The surface this nanobody covers has two main parts: a lysine-rich helix with an exposed proline and tyrosine, and the β-strands beside it. It belongs to a copper chaperone from Chitinophagaceae.

Target sequence: MNILVFKTNIADAKHVKKVSPYIKEIDGIQKWNIDLHDVDKVLRVVVADDLAASYIEFVVQNAGYFCSELQD

Starting nanobody: EVQLVESGGGLVQPGRSLTLSCAASGFTLSTDIVGWYRQAPGKQRELVAAIDDDDIDYADSVKGRFTISRDNAKNSIYLQMNSLRPEDTALYYCARDYEEDKIQKTVWGQGTQVTVSS

A model of the two together, with the target as the first chain:
């Protein structure tokens, strides 16, 4: 079980609703949330082992939003 | 307590049409994001169509052939599937996305099988 953390530009509840169906295509996600109060609009994803952060970035980017893994 | 129940699947010939239904119990669909997903054996789950109020998204592979709709009086979501192809063969299921305590959660139906074959 790993936690992956991303900076995004998902800015409000409407954007969360827009991206949610695309995130649900990804197998191995146990739960997720976006901290809309954070300036980085941090996406936190709890995943099973072996899910690549780059795949989550790709899916969110294809939904029309910035998404880049936070390294720290 | 909270359930989504799909129906309307079956075996059909290519080029024919089928209507899937997704009935909700234990909650009201009218304000939630609800979508149809499908999964064929050995493939990843893919979004087919999603509806949020009047905002509708379709997968490119089904645009122009499939129509999602919502009937709030019946607390149900439908998927009209026209011009069916063998590639549409999959387990189809609906899902409701909601937020609880700032965590994104999903309720899934059990699915209805659609098989398109001669």
């Amino acid at each position: 079980m790993n936690i992956l953390v991303f900076k995004t530009n998902i800015a409000d509840a409407k954007h969360v609703k827009k991206v949610s169906p695309y995130i649900k295509e990804i197998d191995g996600i146990q739960k997720w949330n976006i901290d809309l109060h954070d300036v980085d609009k941090v996406l936190r994803v709890v995943v099973a082992d072996d899910l690549a952060a780059s795949y989550i970035e790709f899916v969110v980017q294809n939904a029309g939003y910035f998404c880049s893994e936070l390294q720290d | 307590e909270v359930q989504l129940v799909e129906s309307g699947g079956g075996l059909v010939q290519p080029g024919r049409s089928l209507t899937l239904s997704c009935a909700a119990s234990g909650f009201t669909l009218s304000t939630d994001i609800v979508g149809w997903y499908r999964q064929a054996p050995g493939k990843q789950r893919e979004l087919v169509a999603a509806i949020d109020d009047d905002d509708i998204d379709y997968a490119d592979s089904v645009k122009g052939r499939f129509t999602i709709s919502r009937d709030n009086a019946k607390n149900s979501i439908y998927l009209q599937m026209n011009s069916l192809r063998p590639e549409d063969t999959a387990l189809y299921y609906c899902a409701r996305d909601y937020e609880e305590d700032k965590i994104q959660k999903t309720v899934w139906g059990q699915g209805t099988q659609v098989t398109v074959s001669s």

All structures and binding effects here are computed rather than measured, and may be mistaken. Residues are numbered sequentially along each chain, not by an antibody scheme. Every substitution is in the nanobody, and each mutant is built on and compared with the parent sequence, meaning the best design so far.

Q: Ala50 in CDR2 rests against the target's Pro21. True or false: Ala50→Leu changes predicted binding very little.

A: False; predicted binding deteriorates, and the parent sequence stays. The mutant cannot be placed reliably on the target, but a plausible reason is that leucine needs more room than the proline ring leaves.

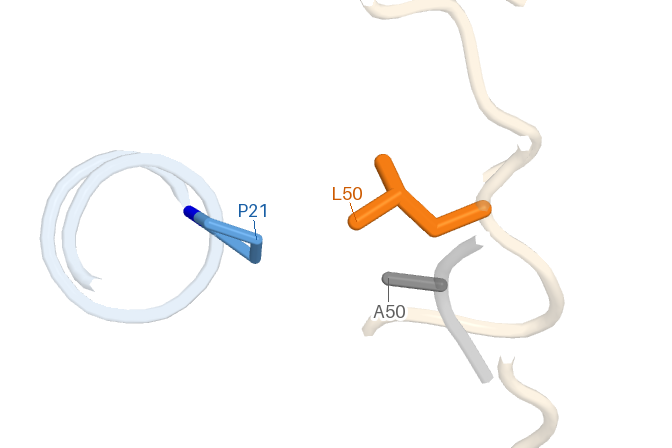
Ala50→Leu beside target Pro21, with the old side chain in gray, the new one in orange and the target in blue. Dashes in these pictures mark polar contacts in a single prediction; the description keeps to bonds found in a majority of the models.

Q: In CDR3, Asp97 hydrogen-bonds to target Ser20 and lies against Lys24, while the nanobody's Lys102 grazes target Asn33 and His37. Is the mutant with Asp97→His and Lys102→His predicted to bind more tightly?

A: No, less tightly, so both are dropped. No dependable binding geometry emerges. Removing a negative charge beside a target lysine may hurt, though the two effects cannot be separated.

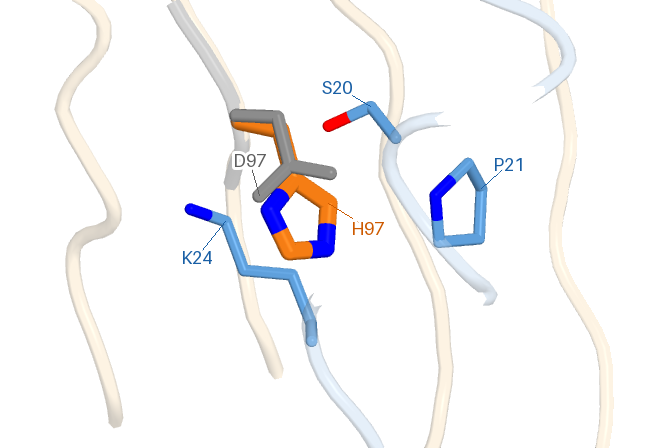
Asp97→His, overlaid on the parent's pose, with target Ser20, Pro21 and Lys24.

Q: Gln104 in CDR3 touches target Val16 and Trp32, and its backbone hydrogen-bonds to that of Trp32. What does Gln104→Leu do?

A: It erodes predicted binding and is discarded. The pose becomes uncertain; perhaps the shorter, branched leucine fits poorly where a long, flexible side chain lay.

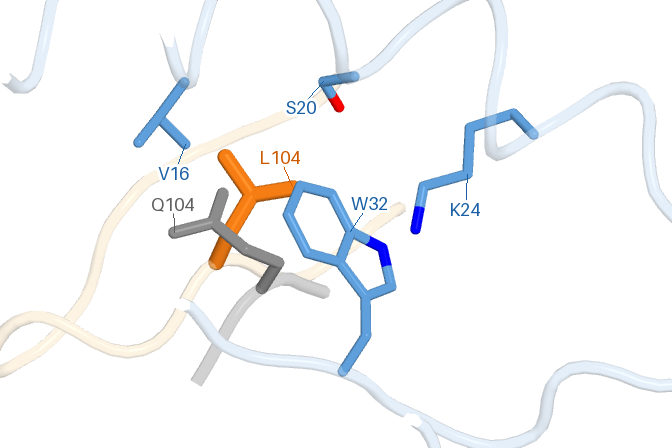
Gln104→Leu among target Val16, Ser20, Lys24 and Trp32.

Q: Ile33 in CDR1 leans on target Lys17. Asp57 in CDR2 forms a salt bridge with target Lys18 and a hydrogen bond with Tyr22. With Ile33→Val and Asp57→Ile, is modelled binding increased, decreased or unchanged?

A: Increased, and this becomes the parent sequence. Val33 touches target Pro21 as well as Lys17, and Ile57 sits against target Tyr22. Target Lys17 also gains a backbone hydrogen bond from the nanobody's Thr31 and a salt bridge from its Asp53. The loops may settle better on the helix, but this mutant alone cannot say which substitution matters.

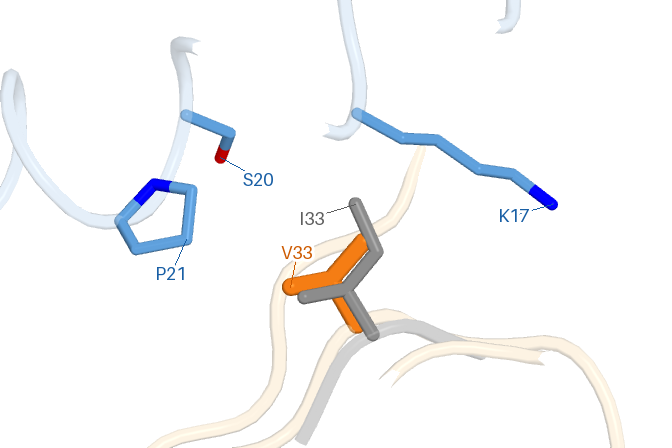
Ile33→Val with target Lys17, Ser20 and Pro21.

Q: Val33 now lies against target Lys17 and Pro21. How does Val33→Trp compare with the parent sequence in predicted affinity?

A: It falls short, so valine stays. Tryptophan keeps both contacts and hydrogen-bonds to the Lys17 backbone, but the nanobody loses Asp53's salt bridge to target Lys17 and Tyr37's hydrogen bond to target Lys24. The large ring probably disturbs the surrounding fit.

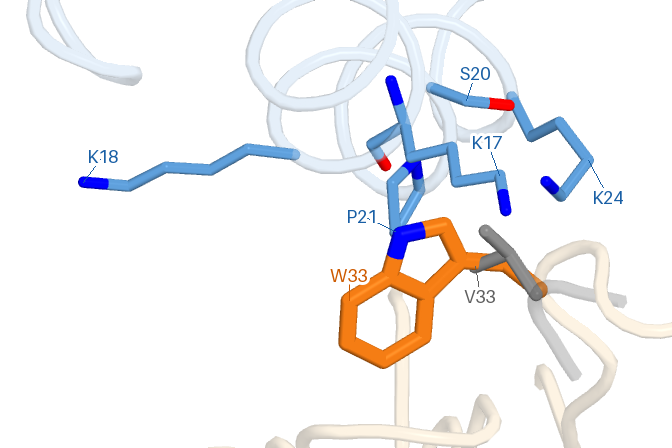
Val33→Trp with target Lys17, Lys18, Ser20, Pro21 and Lys24.

Q: Lys102 only brushes target Asn33. Is the charge reversal Lys102→Glu a gain, a loss or neutral for computed binding?

A: Neutral, and lysine is retained. Glutamate merely skims target Asn33 and His37, so the charge here likely has little to act on.

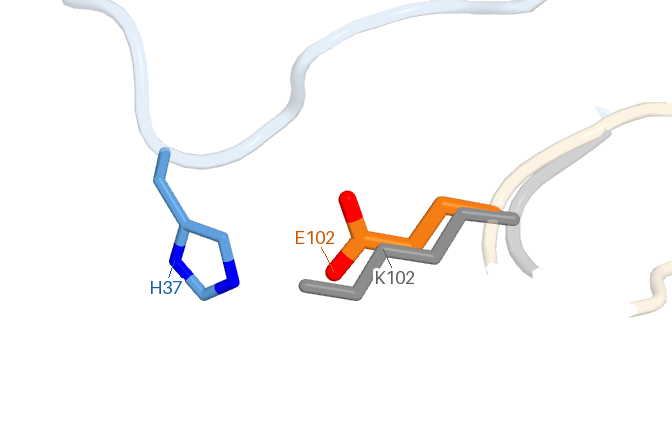
Lys102→Glu near target His37.

Q: Ile57 rests on target Tyr22. True or false: the reversion Ile57→Asp changes predicted binding very little.

A: True, and Ile57 stays. Aspartate exchanges the tyrosine contact for a salt bridge with target Lys18, apparently an even trade. This mutant differs from the start only by Ile33→Val, which points to valine as the source of the earlier gain.

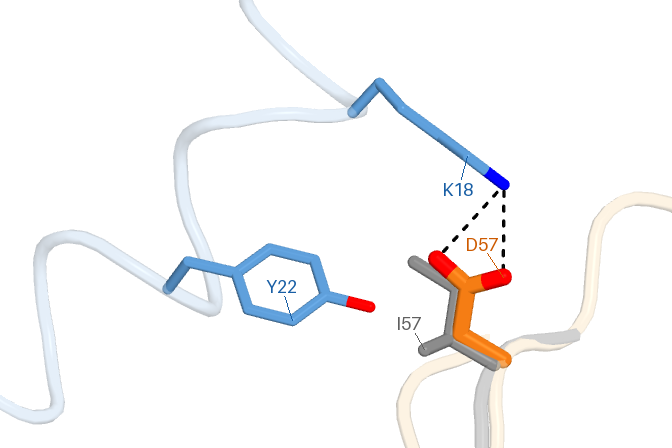
Ile57→Asp with target Lys18 and Tyr22.

Q: Thr31 in CDR1 hydrogen-bonds through its backbone to target Lys17. Is the Thr31→Ser mutant expected to bind more tightly?

A: No, about as tightly, so threonine remains. Serine makes the same backbone bond, which presumably has no need of threonine's methyl group.

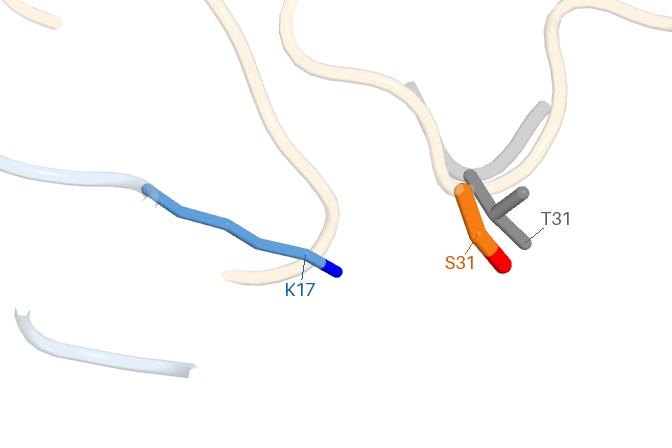
Thr31→Ser beside target Lys17.

Q: Asp52 in CDR2 forms a salt bridge with target Lys18, and Ala95 in CDR3 touches target Lys24. Briefly, how do Asp52→Leu and Ala95→Gly together change binding?

A: They leave predicted binding about as it is, and neither is kept. Leu52 lies against target Lys18 and Pro21, Gly95 hardly reaches target Lys24, and the nanobody's Thr31 loses its hydrogen bond. New nonpolar contact may offset the losses.

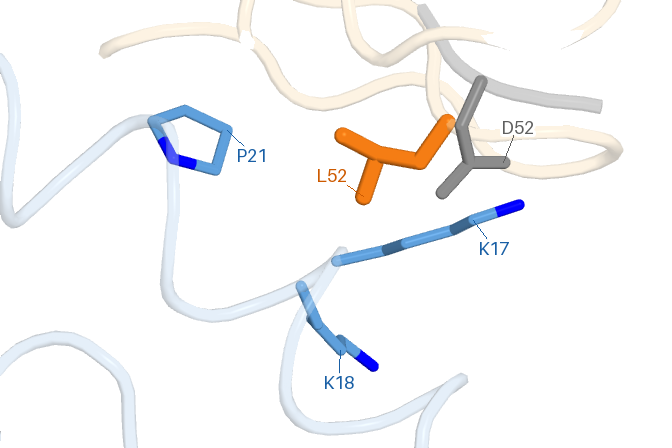
Asp52→Leu with target Lys17, Lys18 and Pro21.

Q: Ile103 in CDR3 contacts Lys31 on a target strand. Does Ile103→Val leave modelled binding increased, decreased or unchanged?

A: Essentially unchanged, and the parent sequence stands. Valine keeps the same contact, suggesting that isoleucine's extra carbon contributes little.

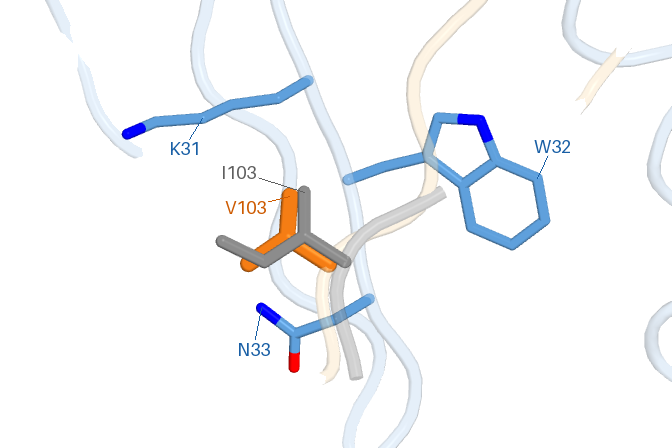
Ile103→Val with target Lys31, Trp32 and Asn33.

Q: Asp53 in CDR2 pairs with the charge of target Lys17, and Ile57 touches target Tyr22. How does a mutant with Asp53→Tyr and Ile57→Trp compare in predicted affinity?

A: It trails the parent sequence and is set aside. Tyr53 finds no lasting partner, and Trp57 lies against target Lys18 and Pro21 instead of Tyr22. The lost salt bridge, the added bulk or both could be responsible.

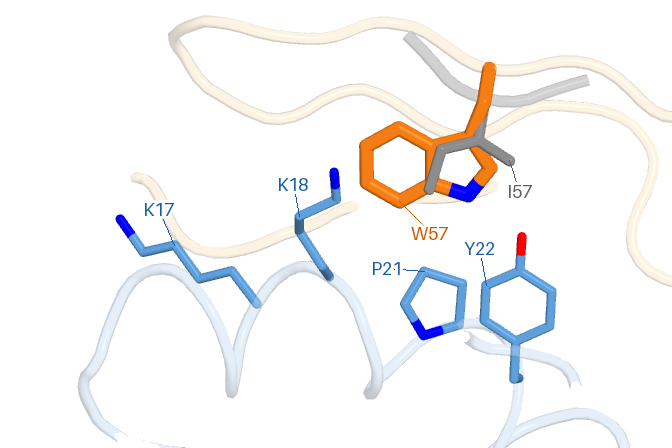
Ile57→Trp with target Lys17, Lys18, Pro21 and Tyr22.

Q: Ile57→Leu moves the branch point of the side chain facing target Tyr22. For predicted binding, is that a gain, a loss or neutral?

A: Neutral, so isoleucine stays. Leucine meets the same ring, and a new salt bridge from the nanobody's Asp54 to target Lys14 brings no clear benefit. Position 57 seems tolerant of medium-sized side chains.

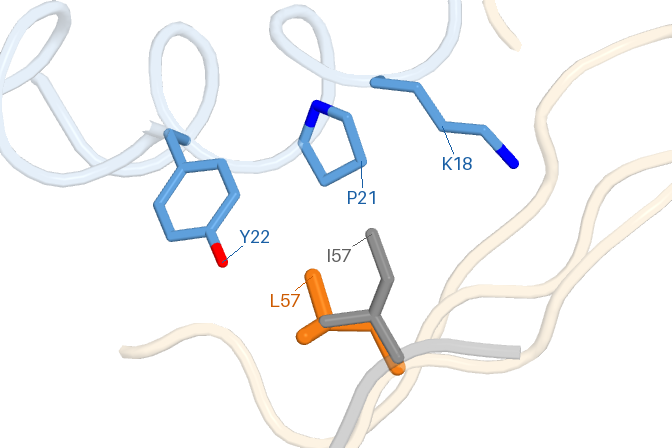
Ile57→Leu with target Lys18, Pro21 and Tyr22.

Q: Ile103 still sits against target Lys31. True or false: Ile103→Trp changes computed binding very little.

A: False; computed binding improves greatly, and Trp103 joins the parent sequence. It spreads across target Lys31, Trp32, Asn33, Arg44 and Val46, while the backbone of the nanobody's Lys102 gains a hydrogen bond to target Asn33. The broad, flat ring probably covers strand surface that isoleucine and valine cannot. That appears to outweigh losing Tyr37's hydrogen bond to target Lys24 and Gln104's contact with target Val16.

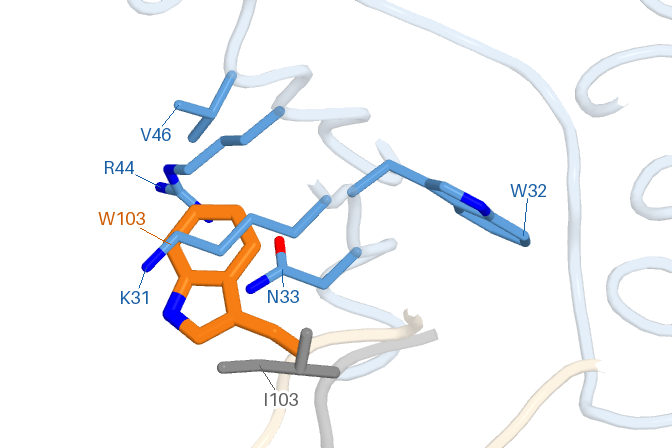
Ile103→Trp with target Lys31, Trp32, Asn33, Arg44 and Val46.

Q: In this parent sequence, Asp52 only skims target Lys17 and Lys18, while Asp97 hydrogen-bonds to target Ser20 and forms a salt bridge with Lys24. Do Asp52→Asn and Asp97→Pro together tighten predicted binding?

A: No, it becomes far weaker, and both are rejected. The mutant has no trustworthy pose. Proline is the likelier cause, since it removes aspartate's polar interactions and constrains the loop, but neither substitution is tested alone.

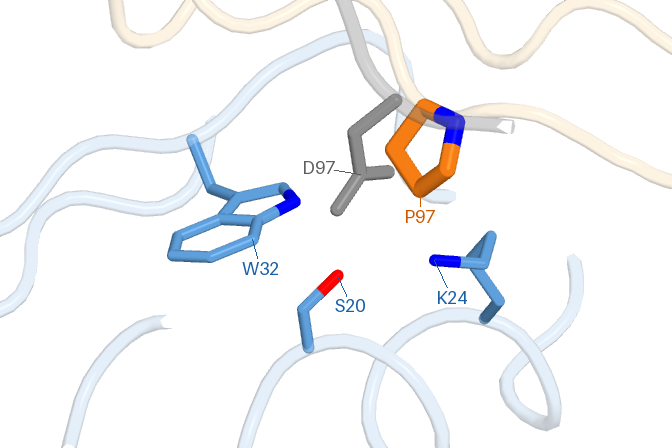
Asp97→Pro, overlaid on the parent's pose, with target Ser20, Lys24 and Trp32.

Q: Ile57 contacts target Tyr22, and Gln104 lies against target Trp32 while pairing with its backbone. In short, what do Ile57→Asp and Gln104→Gly do together?

A: They sharply erode predicted binding and are not carried forward. Asp57 regains its salt bridge to target Lys18, and Gly104 keeps the backbone bond but has no side chain to lay against Trp32. Since Ile57→Asp made little difference in an earlier parent sequence, suspicion falls on glycine, through lost packing or a floppier loop.

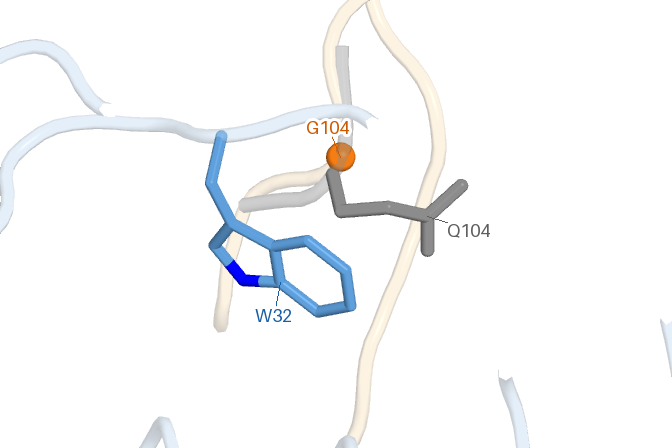
Gln104→Gly beside target Trp32.

Q: Trp103 spans target Lys31, Trp32, Asn33, Arg44 and Val46. After Trp103→Ala, is modelled binding increased, decreased or unchanged?

A: Decreased, so tryptophan stays. Alanine reaches only target Lys31, and the backbone bond from Lys102 to target Asn33 disappears. This supports the idea that coverage of the strands is what the ring provides.

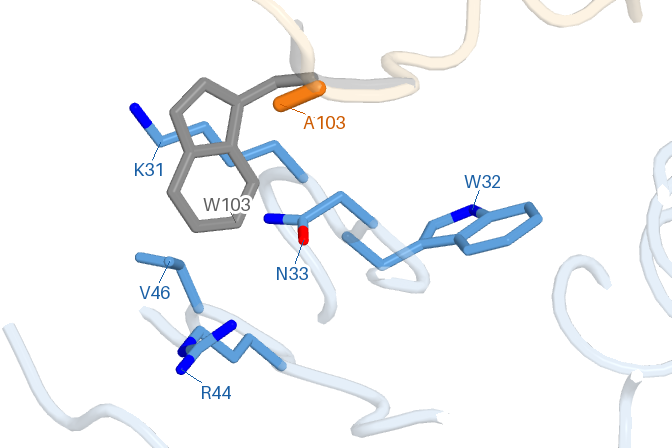
Trp103→Ala with target Lys31, Trp32, Asn33, Arg44 and Val46.

Q: Gln104 holds target Trp32 through packing and a backbone hydrogen bond. How does Gln104→Met compare in predicted affinity?

A: It outperforms the parent sequence and replaces it. Methionine makes the same contacts, so they do not explain the gain. It may help to be long and unbranched like glutamine, which leucine and glycine are not, while offering the aromatic neighbor a less polar surface.

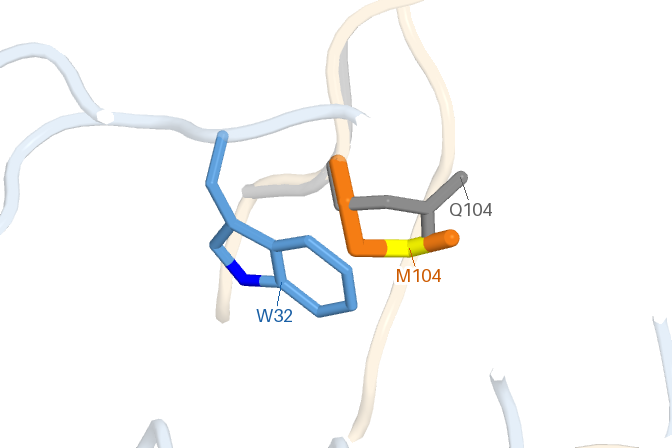
Gln104→Met beside target Trp32.

Q: The nanobody's Thr31 now makes only glancing contact with target Lys17. Is Thr31→Lys a gain, a loss or neutral for expected binding?

A: Neutral, and threonine is kept. The new lysine is just as peripheral, and its charge can probably stay in solvent, clear of the target's lysines.

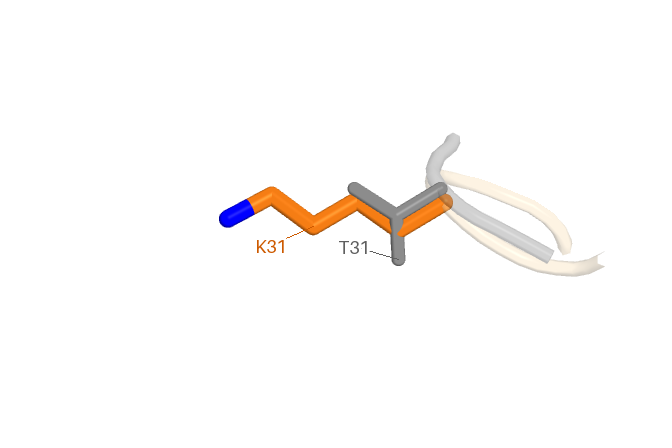
Thr31→Lys, with no target residue near enough to be drawn.

Q: Leu29 in CDR1 has no consistent contact with the target, while Met104 lies against target Trp32 and bonds to its backbone. True or false: Leu29→Phe with Met104→Pro changes predicted binding very little.

A: False; predicted binding deteriorates severely, and the parent sequence stands. No reliable pose is found. Proline lacks the amide hydrogen used in backbone pairing and may distort the loop, though a contribution from Phe29 cannot be excluded.

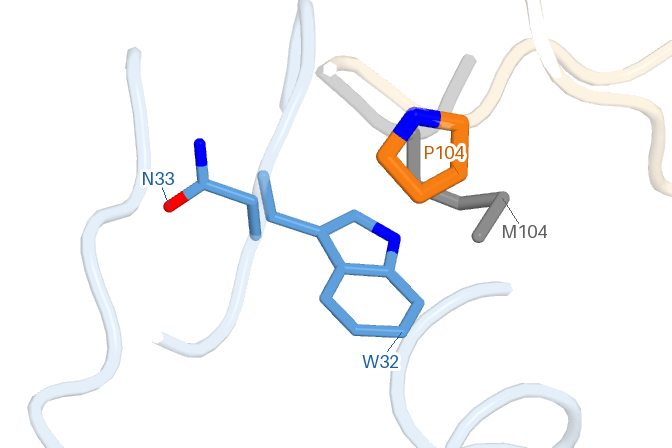
Met104→Pro with target Trp32 and Asn33.

The best design overall carries Ile33→Val, Asp57→Ile, Ile103→Trp and Gln104→Met. It is predicted to bind far better than the starting nanobody, with a confidently modelled interface.

Final nanobody: EVQLVESGGGLVQPGRSLTLSCAASGFTLSTDVVGWYRQAPGKQRELVAAIDDDDIIYADSVKGRFTISRDNAKNSIYLQMNSLRPEDTALYYCARDYEEDKWMKTVWGQGTQVTVSS

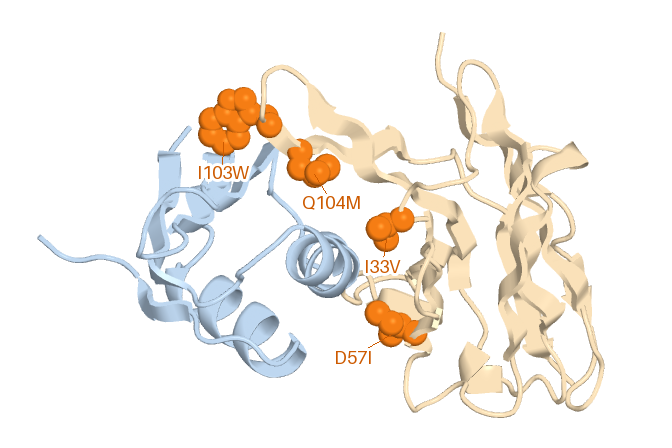
The final complex, with the target in pale blue, the nanobody in pale orange and the side chains that differ from the start as orange spheres.

On the target's strands, the predictions favor a CDR3 that combines backbone hydrogen bonds with broad side-chain contact. That means a large aromatic, tryptophan, at nanobody position 103, and a long, unbranched side chain at 104, with methionine the best of those tried against target Trp32.

On the helix, they favor compact nonpolar residues, Val33 and Ala50, against target Pro21, with acidic residues facing the lysines: Asp53 at target Lys17 and Asp97 at target Ser20 and Lys24. The case for those aspartates rests on contacts and paired substitutions. The nanobody's framework residues Tyr37, Gln44, Arg45, Leu47 and Trp108 also carry the modelled interface, although none is varied here. Its positions 31, 57 and 102 tolerate the single substitutions tried.

The predictions argue against extra bulk at nanobody positions 33 and 50, a small side chain at 103, and leucine at 104. Less directly, because each comes with a second substitution, they also warn against histidine or proline at 97 and glycine or proline at 104.